# Mutating a Nanobody Against a Shewanella XRE Family Regulator

The target was a DNA-binding XRE family transcriptional regulator from Shewanella.

Target sequence: MSVGSVIKQRRIALNMKQEDVAETIGVTVQTYGKWENDKTEPKASQIAALSSLLNLPEKVICSGKYPENISDNPMQFMNKFGKLVHHVDDFSLVLTMYDFIEDEEGFYKALLKESELPKEHFEG

Starting nanobody, numbered sequentially along the chain: QVQLVESGGGLVQPRGSLRLSCAASGFTFSGYIMSWYRQAPGKEREMVSTIFTSGDITNYSDSVKGRFTISRDNAKNTVYLHMNSLKPEDTAVYYCNANSYLRDPWGQGTQVTVSS

The two are predicted to dock like this:
Amino acid sequence: MSVGSVIKQRRIALNMKQEDVAETIGVTVQTYGKWENDKTEPKASQIAALSSLLNLPEKVICSGKYPENISDNPMQFMNKFGKLVHHVDDFSLVLTMYDFIEDEEGFYKALLKESELPKEHFEG
Amino acid sequence: QVQLVESGGGLVQPRGSLRLSCAASGFTFSGYIMSWYRQAPGKEREMVSTIFTSGDITNYSDSVKGRFTISRDNAKNTVYLHMNSLKPEDTAVYYCNANSYLRDPWGQGTQVTVSS
Repeated sequence: MSVGSVIKQRRIALNMKQEDVAETIGVTVQTYGKWENDKTEPKASQIAALSSLLNLPEKVICSGKYPENISDNPMQFMNKFGKLVHHVDDFSLVLTMYDFIEDEEGFYKALLKESELPKEHFEG
Repeated sequence: QVQLVESGGGLVQPRGSLRLSCAASGFTFSGYIMSWYRQAPGKEREMVSTIFTSGDITNYSDSVKGRFTISRDNAKNTVYLHMNSLKPEDTAVYYCNANSYLRDPWGQGTQVTVSS
């Protein structure tokens, strides 16, 4: 896949027109269209704006590799996970999850937000 | 558990108003783009409105533009759809959807019926 195809695929998934993205980013529709068609590439600051608008990590945009949807329905994933977790001890579960965490700091921050615990519990 | 629970549906007269709510739990609400979809009997599910993570960017289908307003309250993990000037063709089951680039959970839906 390419930078252009990644942003195009995401825009379509969000039911957005090229005009909508171009207006929000502050470029012409023609300029944006060239990005989608891989005629030119957005600048670094424009990639940051696309990342924010499309809710898509800059890493995914820059790599040109759109990950496959791991689950079409998070509830379906949760059902499978819940069944498996009863057959895995807590230590093995943590070690297994650790191997798949690419952003440890981001993971802790996300868990902190979901836990509603005070920030001071986890600052070191 | 990931949950999206719609409420506020019901029976309303033409040109009436309703406010739908979708309460979210089990995920980081502020990181998701929130949408309302609807499905009328015998028709395919269609997008009604979308509100992006910032809350400043919204999108509406042409059929509801100017009549419906989407909003979100990240402190309450809730997205709203204010529906004004309702028409019989707005009759449908309205679904709440949350979207990240990896996940796309759905609510169970709330019925809106506009009497003719």

All structures and binding outcomes here were predicted, with no experimental measurements behind them.

## N59D+S100K+Y101F

The first candidate altered the binder's Asn59 in CDR2 and Ser100 and Tyr101 in CDR3, whose contacts were unknown because the starting nanobody could not be placed reliably. Probably, these mutations left it binding less tightly. Its placement remained uncertain, offering no explanation.

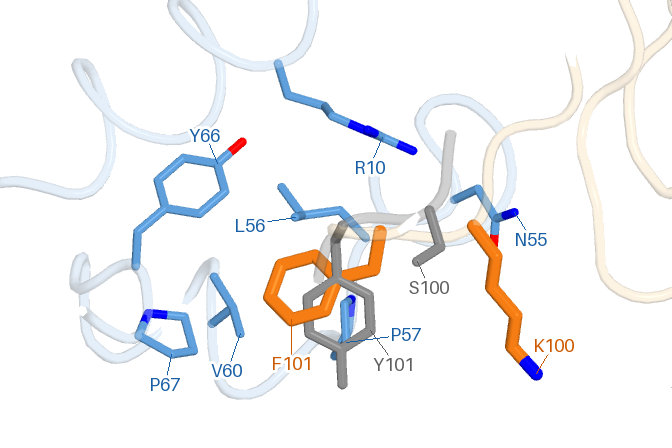
Y101F and S100K near target Arg10, Asn55 and Pro67, with old side chains gray, new ones orange and target residues blue. These views use one predicted model apiece and draw its polar contacts as dashes; only those that persist from model to model count as bonds in the text.

## I57V+N99S+Y101G

This candidate shortened Ile57 in CDR2 and Asn99 and Tyr101 in CDR3, again without known partners. Its predicted affinity came out behind the starting sequence's. No dependable complex emerged to show why.

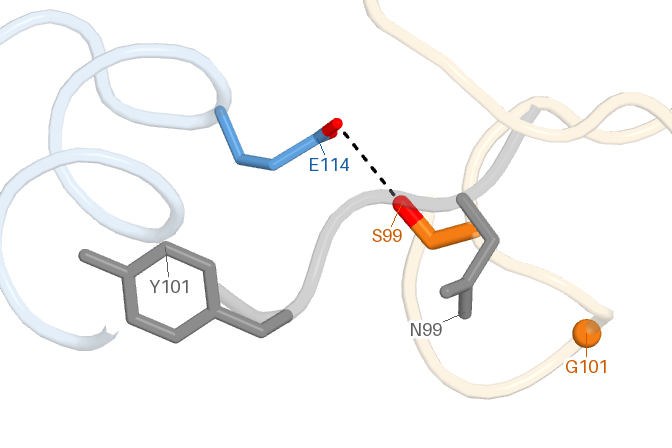
Y101G and N99S with target Glu114, the old binder laid onto the new pose.

## T53L

The binder's Thr53, in CDR2, also had no assignable contacts. Introduced alone, T53L improved the predicted affinity and gave a credible complex, which became the parent sequence. The new leucine lay against target Asn55, where its longer, nonpolar side chain may have supplied packing that threonine could not.

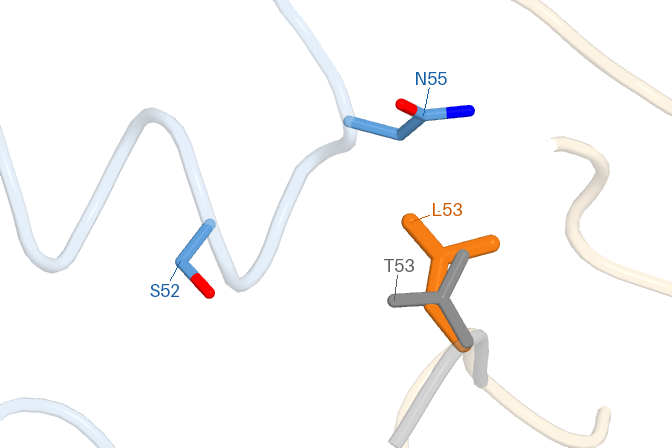
T53L beside target Ser52 and Asn55.

## I57L+N99F+L102Y

In the parent, Ile57 rested on target Leu53, Asn99 hydrogen-bonded to target Arg10, and CDR3's Leu102 met target Pro67 and Ile70. With all three replaced, predicted affinity fell sharply, and the binding mode became uncertain. Phenylalanine could not supply the side-chain hydrogen bond, although either other mutation may have contributed.

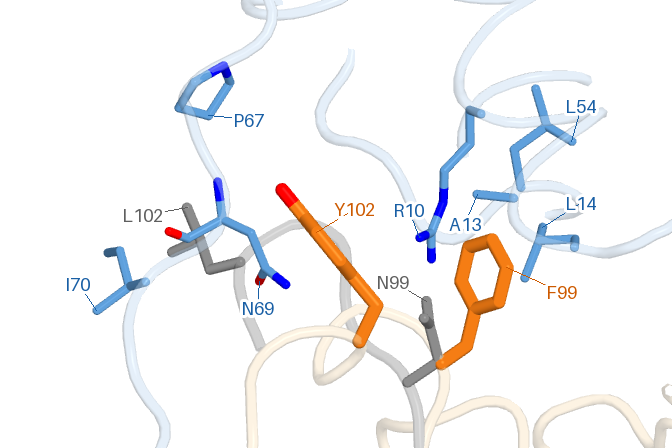
L102Y and N99F laid onto the earlier pose, near target Arg10, Pro67 and Ile70.

## N99R+R103Y

This pair replaced Asn99, the partner of target Arg10, and CDR3's Arg103, which grazed target Asn69. Modeling suggested that it greatly loosened binding. No reliable arrangement remained; placing one arginine beside another plausibly caused repulsion, though R103Y was not tested separately.

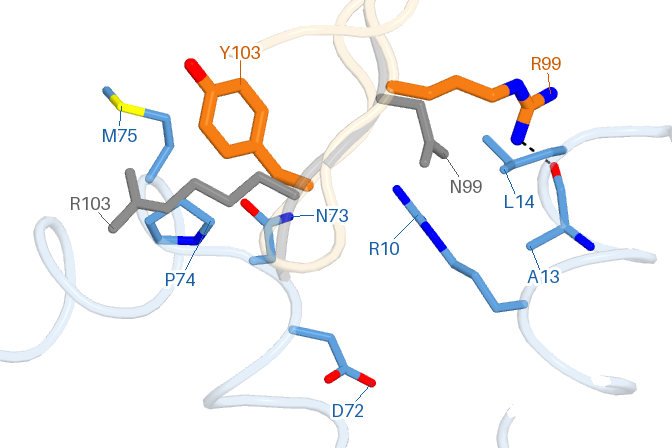
N99R and R103Y with target Arg10, Leu14 and Pro74.

## F52W+Y101N

CDR2's Phe52 lay against target Met16 and Leu53, while Tyr101 covered target Leu56, Pro57 and Pro67. Probably, mutating both left the binder holding far less tightly. The complex became ill defined. Asparagine may have been too small and polar for that hydrophobic patch, or tryptophan too bulky for its site.

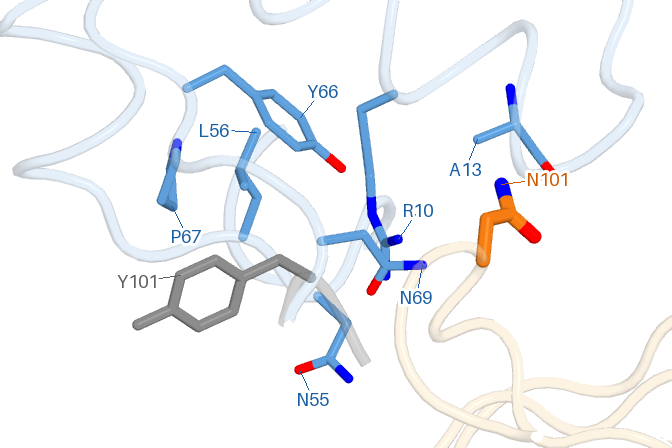
Y101N laid onto the earlier pose, near target Leu56, Tyr66 and Pro67.

## I33V

The binder's Ile33, in CDR1, contacted target Leu14 and Asn55. The valine variant's computed affinity came out behind the parent's, and its position on the target was unresolved. Losing just one methyl group apparently mattered, suggesting a close fit.

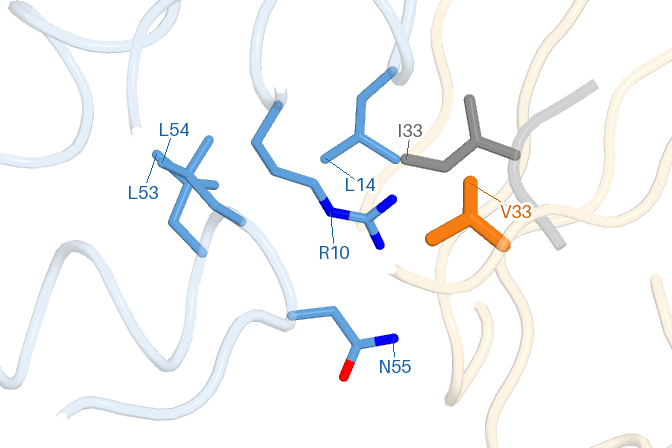
I33V near target Leu14, Leu54 and Asn55.

## F52V+N59Y+S100N

Phe52 sat on target Met16 and Leu53, Asn59 hydrogen-bonded to the backbone of target Asn15, and Ser100 brushed target Arg10 and Asn55. Introduced together, the mutations improved predicted affinity, and this candidate became the parent sequence.

Tyr59 now spread over target Met16, Asp20 and Leu53 and hydrogen-bonded to Thr24. Val52 only skimmed target Leu53, and Asn100 remained peripheral. Elsewhere, the binder's Ile33, Tyr37 and Ile57 gained packing against target Leu54, Asn15 and Thr24, respectively. Shrinking position 52 may have let tyrosine take over the hydrophobic surface while adding a polar anchor, but no mutation was isolated.

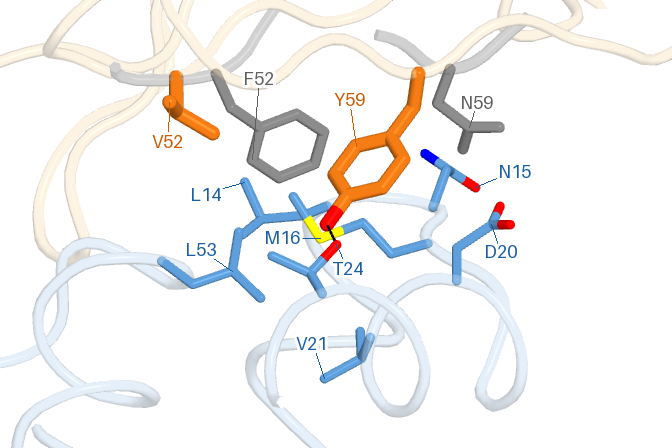
N59Y and F52V near target Met16, Asp20, Thr24 and Leu53.

## L102S+D104G

In CDR3, Leu102 packed against target Pro67 and Ile70 and shared a backbone hydrogen bond with Ser71, while Asp104 lightly contacted Ile70. With both mutated, predicted affinity fell steeply, leaving no trustworthy complex. Lost hydrophobic contact, or a floppier loop owing to glycine, could have been responsible.

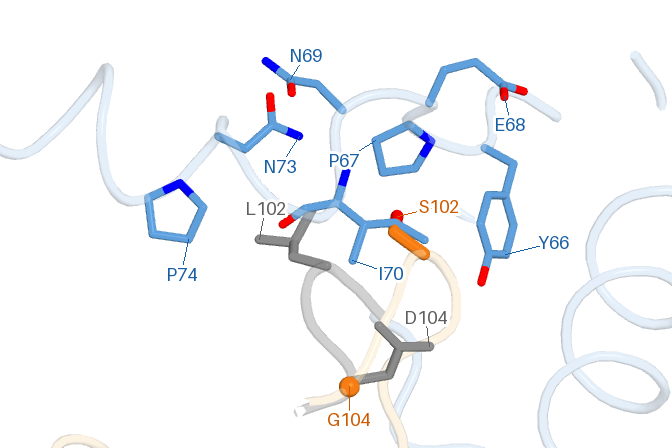
L102S and D104G laid onto the earlier pose, near target Pro67 and Ile70.

## N99Y+L102Q

Asn99 bonded to target Arg10 and leaned on Leu14, and Leu102 lay on target Pro67 and Ile70. The model suggested that replacing both loosened binding greatly. The binder could no longer be positioned with confidence. Tyrosine may have crowded Arg10, and glutamine put a polar amide against nonpolar partners.

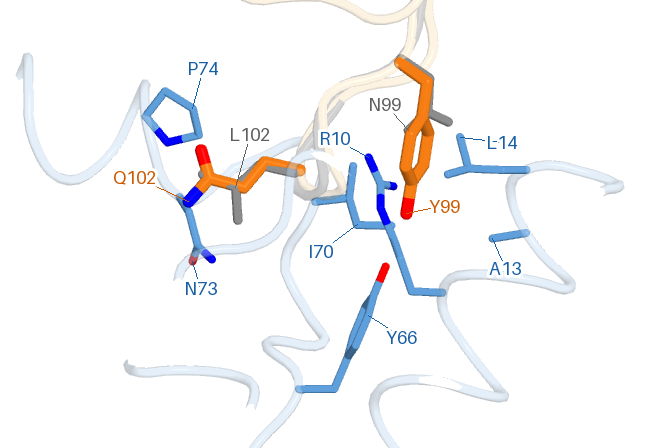
N99Y and L102Q laid onto the earlier pose, near target Arg10, Leu14 and Ile70.

## I33L+R103K

Ile33 nestled against target Leu14, Leu54 and Asn55, and Arg103 now rested on target Pro74. These two conservative mutations probably weakened binding, and the resulting contacts were indeterminate. Taken with I33V, this hinted that isoleucine's particular shape mattered, although R103K could have shared the blame.

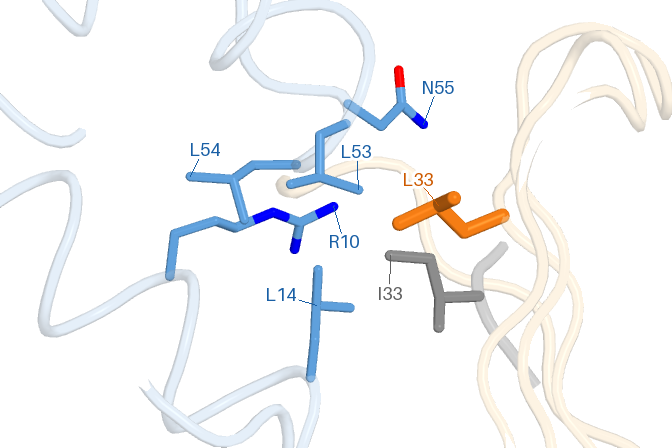
I33L near target Leu14, Leu54 and Asn55.

## N99D+D104S

Asn99 still engaged target Arg10 and Leu14, while Asp104 had only a glancing contact with target Ile70. This variant's predicted affinity came out ahead, making it the parent sequence. Asp99 formed a salt bridge with Arg10 and kept the Leu14 packing, while Ser104 had no persistent partner. Adding a complementary charge without extra bulk was the likeliest reason, though D104S may also have helped.

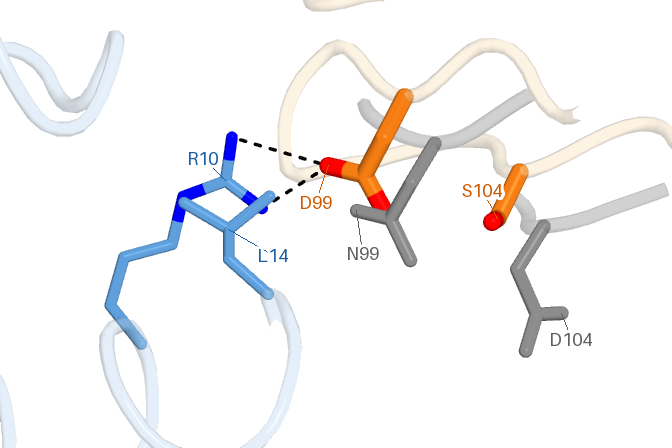
N99D and D104S with target Arg10 and Leu14.

## G31N

CDR1's Gly31 hydrogen-bonded through its backbone to target Asn55. Introduced into the binder, G31N left predicted affinity essentially conserved, and the parent was retained. Asn31 made the same bond, which presumably needed no help from a side chain.

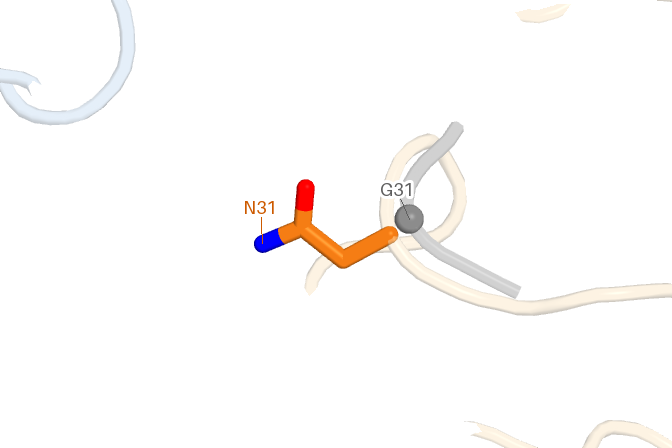
G31N, with no target residue close enough to be drawn.

## G31N+G55P

This candidate combined the mutation at Gly31, whose backbone bound target Asn55, with one at CDR2's Gly55, which had no lasting target contact. With both introduced, predicted affinity rose, giving a new parent sequence.

Asn31 kept the backbone bond, and Pro55 stayed clear of the target. Packing against target Leu53 passed from the binder's Ile57 to Val52. Because G31N alone had been neutral, proline probably made the difference, perhaps by stiffening or reshaping CDR2.

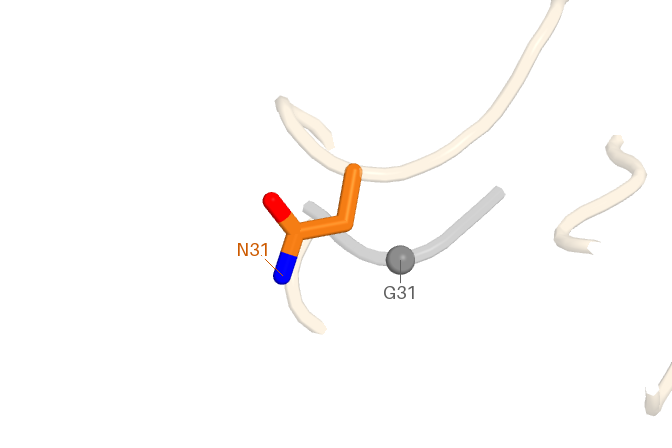
G31N, without any target residue near enough to show.

## Y59R+N100L

Tyr59 covered target Met16, Asp20 and Leu53 and bonded to Thr24, whereas Asn100 merely brushed target Arg10 and Asn55. Modeling suggested that this pair loosened binding severely, with no well-defined complex. Despite the nearby Asp20, arginine probably could not replace the ring's packing, though N100L's role remained unknown.

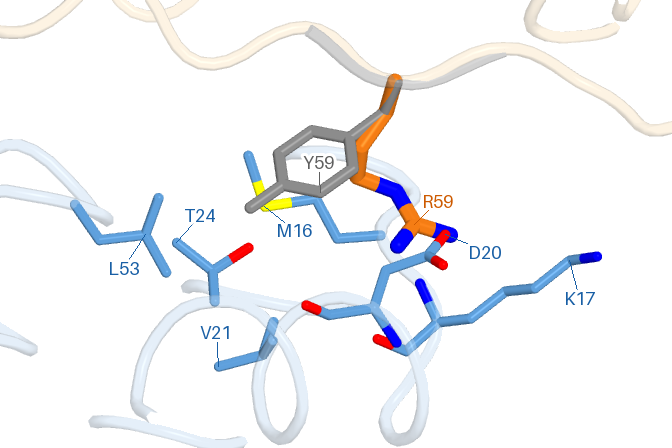
Y59R laid onto the earlier pose, near target Met16, Asp20, Thr24 and Leu53.

## L53H

The binder's Leu53 lay against target Asn55. Probably, histidine left it binding less tightly than the parent. His53 still met Asn55, but the neighboring Val52 lost its packing on target Leu53. The more polar, rigid ring may have disturbed how CDR2 sat.

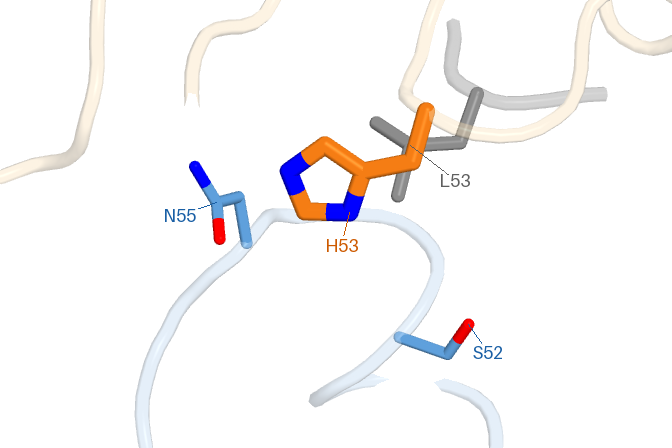
L53H beside target Ser52 and Asn55.

## The resulting nanobody

The best design carried G31N+F52V+T53L+G55P+N59Y+N99D+S100N+D104S. It was predicted to bind far better than the start, with moderate confidence in the modeled interface.

Final sequence: QVQLVESGGGLVQPRGSLRLSCAASGFTFSNYIMSWYRQAPGKEREMVSTIVLSPDITYYSDSVKGRFTISRDNAKNTVYLHMNSLKPEDTAVYYCNADNYLRSPWGQGTQVTVSS

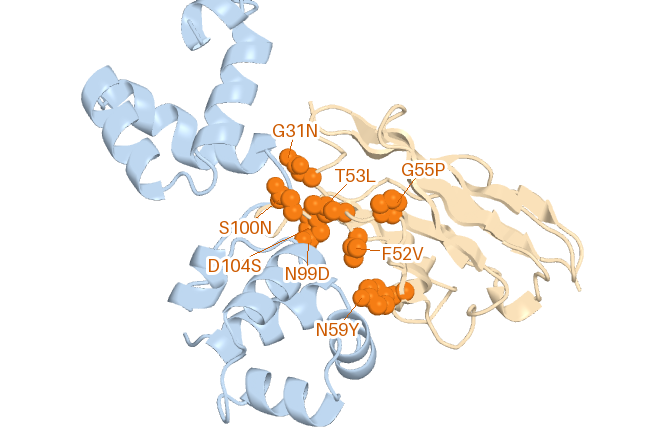
The whole final complex, target pale blue and binder pale orange, with side chains differing from the start as orange spheres.

## What the target wanted from a binder

The predictions favored closely fitted nonpolar side chains in CDR1 and CDR2: Ile33 against target Leu14, Leu54 and Asn55, and leucine, over threonine or histidine, at binder position 53. They also favored a compact Val52 together with Tyr59, whose ring covered target Met16 and Leu53 and whose hydroxyl could reach Thr24. Proline at binder position 55 appeared to help indirectly.

In CDR3, they favored a small acid, Asp99, opposite target Arg10, with aromatic Tyr101 on target Leu56, Pro57 and Pro67 and hydrophobic Leu102 on Pro67. The final model also used backbone hydrogen bonds from Asn31 to target Asn55 and from Ser104 to target Asp72. Untested framework residues added support, Tyr37 and Met47 meeting target Asn15 and Asp62 forming a salt bridge with target Lys17.

The predictions argued against trimming or reshaping Ile33, bulky or positive residues at 99, arginine at 59, and small or polar replacements at 101 and 102. Most of these were tried only alongside other mutations, so the single-site evidence at binder positions 33 and 53 was the clearest.